A minibinder against an archaeal thioesterase domain-containing protein

Let's begin with the surface our binder covers: an exposed beta-strand edge, flanked by a helical patch rich in aromatic residues and by largely hydrophobic loops. It belongs to our target, a thioesterase domain-containing protein from Archaea.

Here is the target sequence: MLEELPPLRETMTVQLTRRVDFPMLDLAGIAFYPRIFDLAHRFFEESWEVMCGVDYPHILTEMNIGFPIVSIKSNFHAPLKYGDIVTATIWISKIGGKSCTWQYEFHNQNEQLLWTSEQITVCVDMVNMESIVIPEILRKGLEECNNER

And here is the starting minibinder, 76 residues long: SDLIKIDLNALLEDGTIELHVNTLEDGDAIYRAEKYDFETKKTEYFEYLVENANYSPFNPGPAYEKVDEIIKKVRQ

Predicted starting complex, target first:
């Protein structure tokens, strides 16, 4: 009888990188809170092509499917400073019928944790603005990035 | 739903700020902040009403801009 080894876990996460530049800063040389959320939203949009093979503009405008945010929890651990190279790690922690829970971790070039967030989206038919079950074509990609198994 | 809920915790060198944002059915938004000072060990509480906020879950940017404004007021 073969002893079952622990599975080799490869966490399916999205990693994206951006340098902190002047438009993101306040007078103290650290990022404004709105700019951190703007950065996270840009990463959210970029994640769709990585996770599902379809970019977010196509999902919105051609498929008429949106993923509005209904809940945001954030922790600011350390400031984002001018010239930092921010690496965002993004994954899915829960997939419901219509909802999806996104996890974000920002680290700087020294692997210091800067910012974390948990955000819940609801899948919506953009034509009638009603919540719908996440279409299978998108669900498959999201499930590959779900590390709550 | 039309309602956006934002909860954040900010660690500063001299304390913490916990901020909660709720939108109301009429479109107004309430911002509640708790500022804790490490030296004095006291917590201050703040509440701000934003009339006609009309935040959208599809574009929460305006709510984020107001977060920054409120944080600056609380830190003064």
């Amino acid at each position: 009888m073969l002893e079952e080894l622990p599975p080799l876990r490869e966490t399916m996460t999205v990693q994206l990188t951006r340098r902190v530049d002047f438009p993101m800063l306040d007078l103290a040389g650290i990022a404004f809170y709105p700019r951190i959320f703007d950065l996270a939203h840009r990463f959210f949009e970029e994640s769709w092509e990585v996770m599902c093979g379809v970019d977010y503009p196509h999902i919105l405008t051609e498929m008429n499917i949106g993923f509005p945010i209904v809940s945001i929890k954030s922790n600011f651990h350390a400031p984002l400073k001018y010239g930092d190279i921010v690496t965002a790690t993004i994954w899915i922690s829960k997939i419901g019928g219509k909802s999806c829970t996104w996890q974000y971790e920002f680290h700087n070039q020294n692997e210091q944790l800067l910012w974390t967030s948990e955000q819940i989206t609801v899948c919506v038919d953009m034509v009638n603005m009603e919540s719908i079950v996440i279409p299978e074509i998108l669900r498959k990609g999201l499930e590959e990035c779900n590390n709550e198994r | 739903s039309d309602l956006i809920k934002i909860d954040l915790n900010a660690l500063l060198e001299d304390g913490t700020i916990e901020l909660h944002v709720n939108t109301l059915e009429d479109g107004d938004a309430i911002y509640r902040a708790e500022k804790y000072d490490f030296e004095t060990k006291k917590t201050e509480y703040f509440e701000y009403l934003v009339e006609n906020a009309n935040y959208s879950p599809f574009n929460p940017g305006p709510a984020y801009e107001k977060v920054d404004e409120i944080i600056k007021k609380v830190r003064q």

The binder's first strand pairs with that edge, making backbone hydrogen bonds to target V70, I72, S74 and F76. Its helix lies against the patch around target P34, and one of its loops meets target P68. Every structure and binding effect I describe is computed, so experiments might tell a different story. Each candidate is made from the current lead, initially the starting design, and compared with it.

1. What happens to predicted binding with F58I is that it goes down. In the binder's loop, F58 nestles among target P68, V124, M126 and M129, whereas the isoleucine cannot be placed with confidence. Perhaps a shorter, branched side chain cannot span that hydrophobic patch. We keep F58.

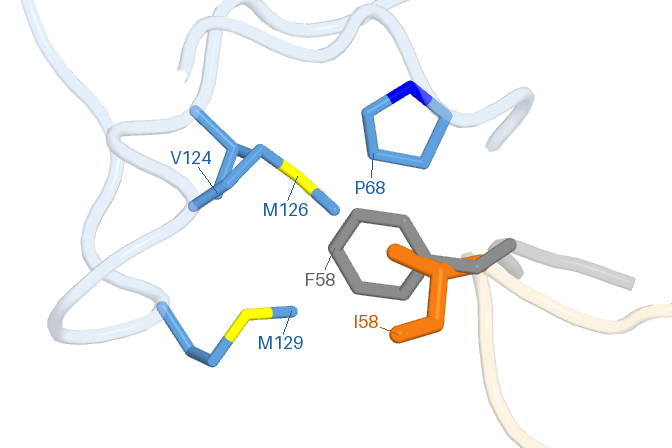
F58I beside target P68, V124, M126 and M129, with the old side chain gray, the new one orange and target residues blue. These views use one predicted model apiece and draw its polar contacts as dashes; the text counts only contacts that most of the models share.

2. A quick pass on D2F with Y64F: the pair seems to help predicted binding greatly. Binder loop residue D2 has no lasting contact, while F2 reaches target V70 and V124. In the helix, F64 sheds a hydroxyl and keeps tyrosine's partners, target P34, F37 and I72. Both mutations plausibly suit these nonpolar surfaces, but we cannot divide the credit. This candidate becomes the current lead.

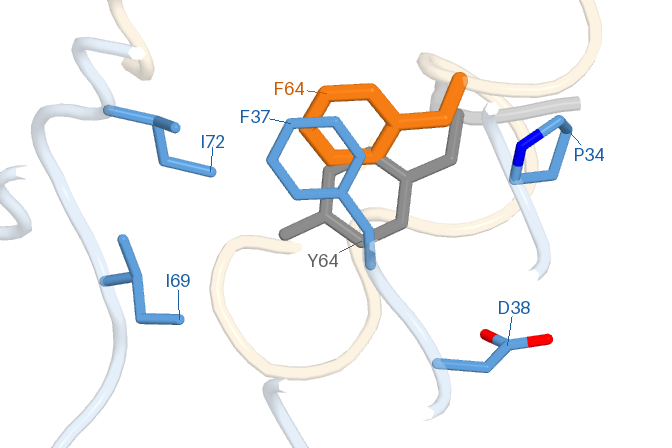
Y64F beside target P34, F37, D38, I69 and I72.

3. The modelled interface after F58V is plausibly less stable. Valine still touches target P68 but loses M126 and M129. Both smaller, branched replacements fall short, which suggests that this loop position benefits from the ring's reach. F58 stays.

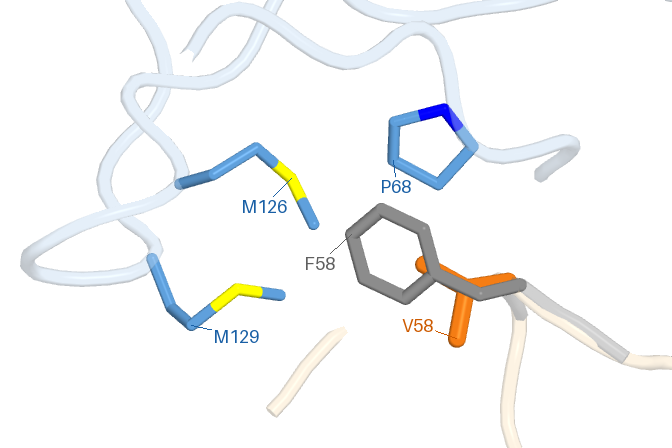
F58V beside target P68, M126 and M129.

4. After K5L and D7Q, the predicted affinity is far lower. Both strand positions retain their backbone hydrogen bonds, to target V70 and I72 and to I72 and S74 respectively, so the contacts don't explain the drop. Removing the charges may matter, but neither mutation is isolated. We carry neither forward.

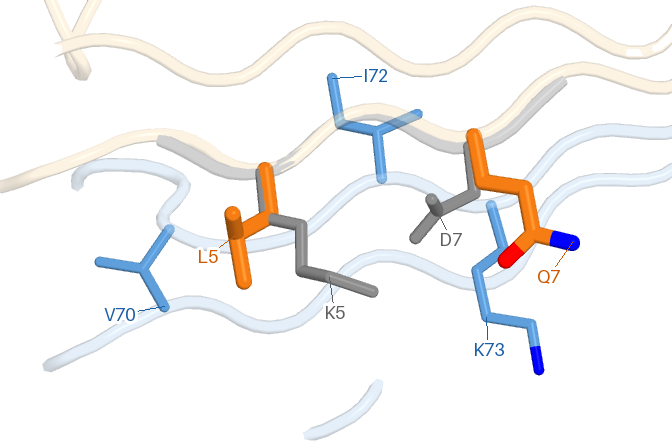
K5L and D7Q beside target V70, I72 and K73.

5. D7E in the binder is expected to leave affinity about intact. Glutamate preserves the negative charge and strand pairing, and rests against target K73. Nearby, binder N9 gains packing against target N75, while binder L8 loses target S74. These shifts seem to amount to little, and the current lead stands.

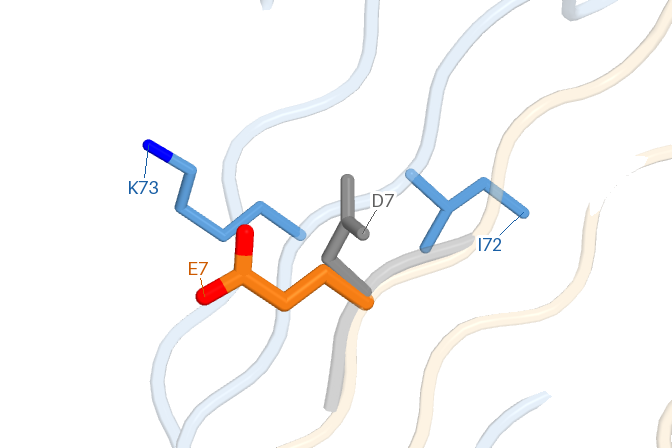
D7E beside target I72 and K73.

6. With L11K, what happens to predicted binding is that it more or less stays put. Binder L11 makes a backbone hydrogen bond to target F76, which the lysine only grazes. This end of the paired strand may tolerate some loosening. We retain L11.

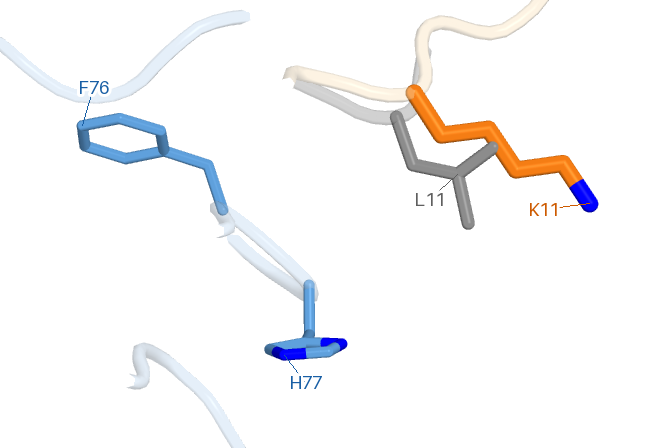
L11K beside target F76 and H77.

7. A quick pass on A10I: it seems to help binding in the prediction. Alanine at this strand position touches only target F76, while isoleucine also reaches Y33. The larger hydrophobic side chain probably fills space between those aromatic residues. This candidate is now the current lead.

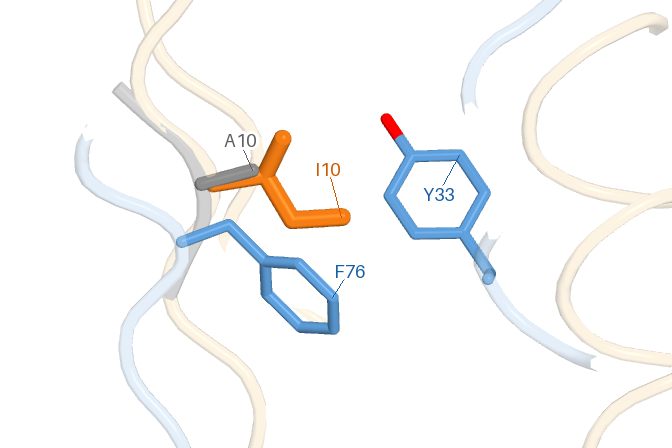
A10I beside target Y33 and F76.

8. After F2L and I6M, the modelled interface is plausibly as stable as before. Binder position 2 keeps target V70 and trades V124 for P68. Methionine takes over the strand's contact with target I72, and binder P60 picks up target I69. Both mutations preserve hydrophobic character, which may be enough here. Neither is kept.

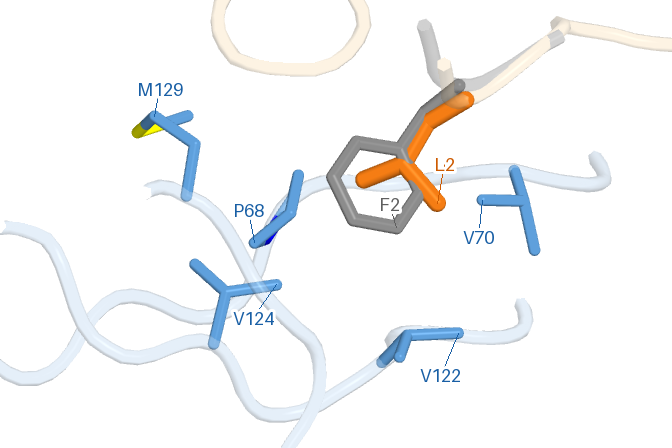
F2L beside target P68, V70, V122, V124 and M129.

9. After D7E, now in a binder carrying I10, the predicted affinity is about the same. Again the backbone bonds to target I72 and S74 persist, and the longer side chain meets K73. Either acidic residue appears to serve, and we stay with D7.

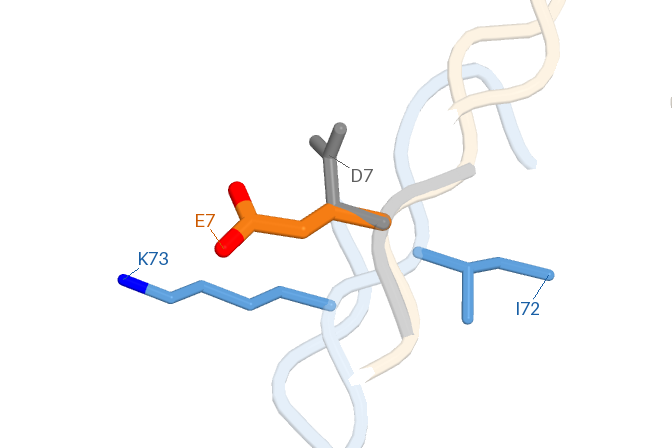
D7E beside target I72 and K73.

10. L8N is expected to leave affinity for the target roughly unchanged. Leucine on the binder's strand lies against target S74 and F76, and asparagine retains only F76. Since a polar replacement is tolerated, this side chain may contribute little. The current lead remains.

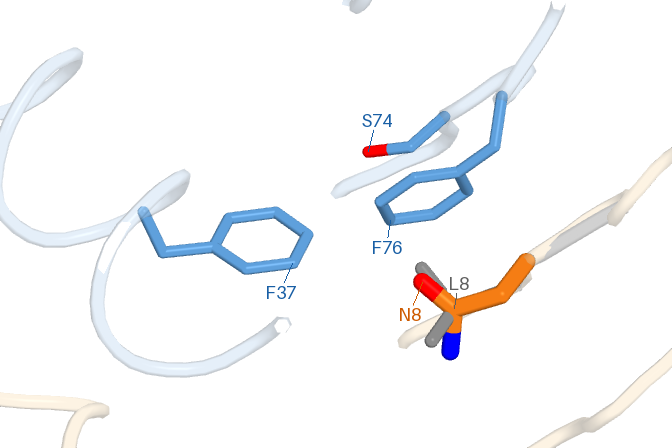
L8N beside target F37, S74 and F76.

11. What happens to predicted binding with P60L is that it goes up. This binder helix position switches its contact from target I72 to I69, and binder F2 gains target V122. Leucine may fit the hydrophobic surface better, or removing proline may let the backbone settle differently. We take this candidate as the current lead.

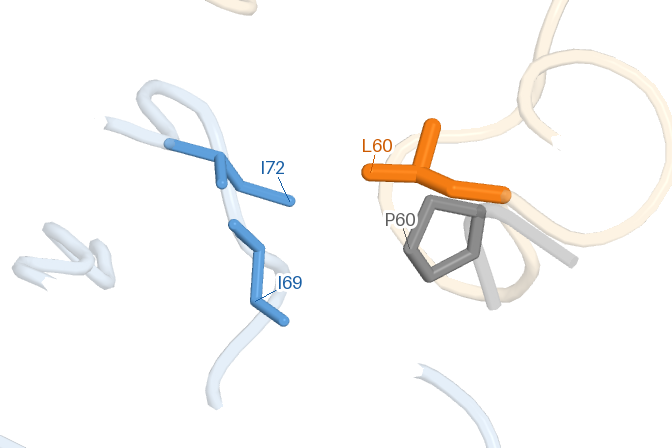
P60L beside target I69 and I72.

12. A quick pass on I71W: it seems neutral for predicted binding. This helix position exchanges target Y33 for F32, which binder L8, I10 and V67 now touch too. Meanwhile, binder I10 loses target Y33, and binder E65 loses target P34. The bulky ring apparently rearranges the packing without net benefit, so I71 stays.

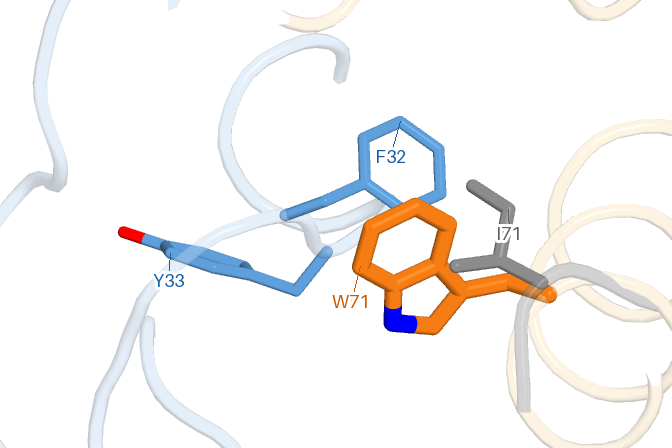
I71W beside target F32 and Y33.

13. The modelled interface after I6M alone is plausibly about as stable as it was. Either side chain reaches from the strand to target I72. Binder D7 slips away from target K73, and binder L8 from target F37, at no evident cost. Position 6 seems to accept either hydrophobic shape, and we keep isoleucine.

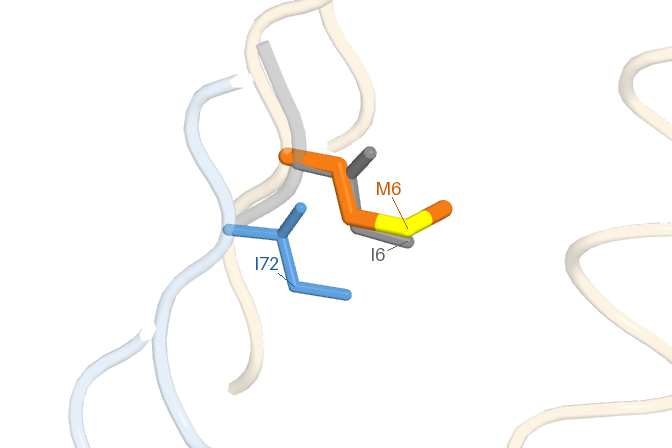
I6M beside target I72.

14. After H20F, the computed affinity is essentially the same. This position sits on the binder's second strand, where neither ring makes sustained contact with the target. Added hydrophobic surface presumably needs a partner to be useful. The mutation is left behind.

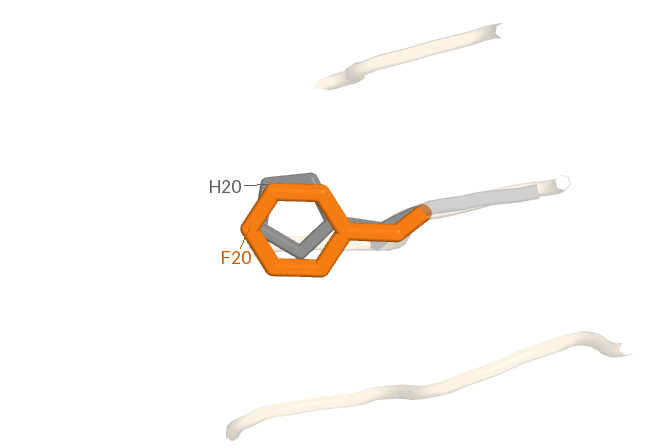
H20F, with no target residue close enough to be drawn.

15. E65L in the binder's helix is expected to leave affinity largely intact. Glutamate touches target P34 and forms a salt bridge with R35. Leucine gives up the bridge, keeps P34 and adds target F32, while binder F2 loses target V122. The new nonpolar contact may offset the losses. We keep E65.

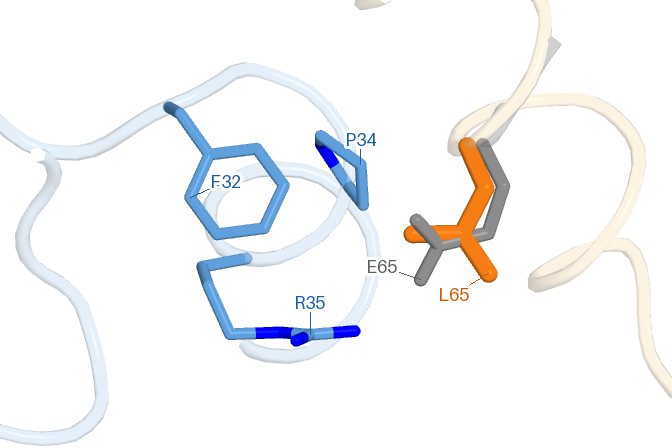
E65L beside target F32, P34 and R35.

16. With D68E, what happens to predicted binding is that it holds roughly steady. This helix position keeps target P34 but releases F32, which binder I71 picks up. Binder I10 loses target Y33, and binder E65 loses both target P34 and its salt bridge to R35. That again suggests the bridge is dispensable. D68 is retained.

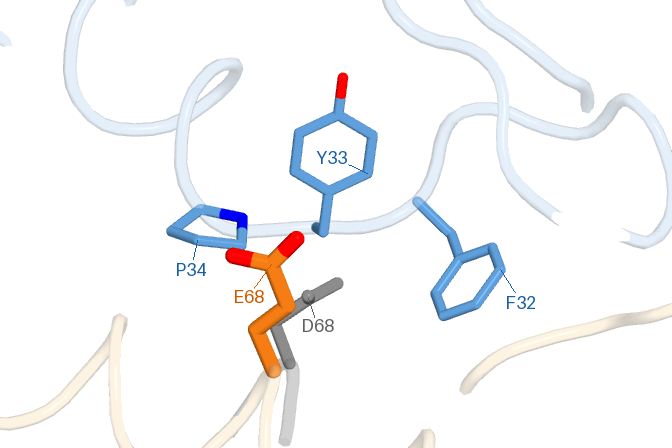
D68E beside target F32, Y33 and P34.

So our best design overall is candidate 11, carrying D2F, A10I, P60L and Y64F. It is predicted to bind far better than the start, and its interface is modelled with confidence.

Here is its sequence: SFLIKIDLNILLEDGTIELHVNTLEDGDAIYRAEKYDFETKKTEYFEYLVENANYSPFNLGPAFEKVDEIIKKVRQ

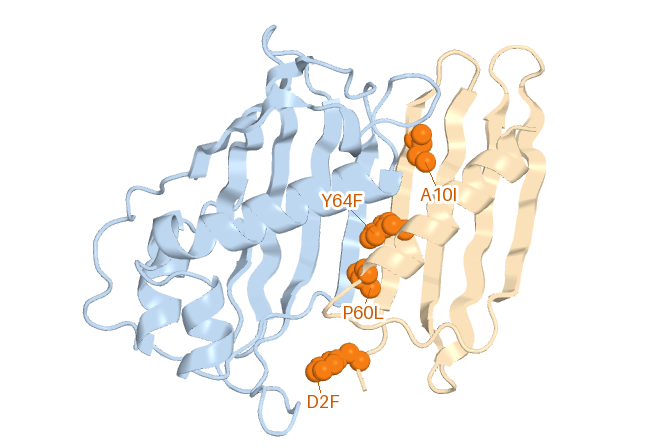
The whole final complex, with the target pale blue, the binder pale orange and side chains that differ from the start as orange spheres.

What does this target want from a binder? The predictions favor a strand paired to its edge through the backbone of binder positions 5, 7, 9 and 11, with hydrophobic side chains around it. The clearest preferences are isoleucine over alanine at 10, against target Y33 and F76; leucine over proline at 60, against target I69; and phenylalanine at 58, spanning target P68, M126 and M129. A hydrophobic residue at binder position 2 and phenylalanine at 64 are favored as a pair. Position 6 accepts isoleucine or methionine, and position 7 either acidic residue.

As for what to avoid, the predictions argue against smaller, branched side chains at binder position 58, and against combining K5L with D7Q. They show no clear reward for extra bulk at 71 or for a hydrophobic residue away from the interface, and little dependence on the salt bridge to target R35.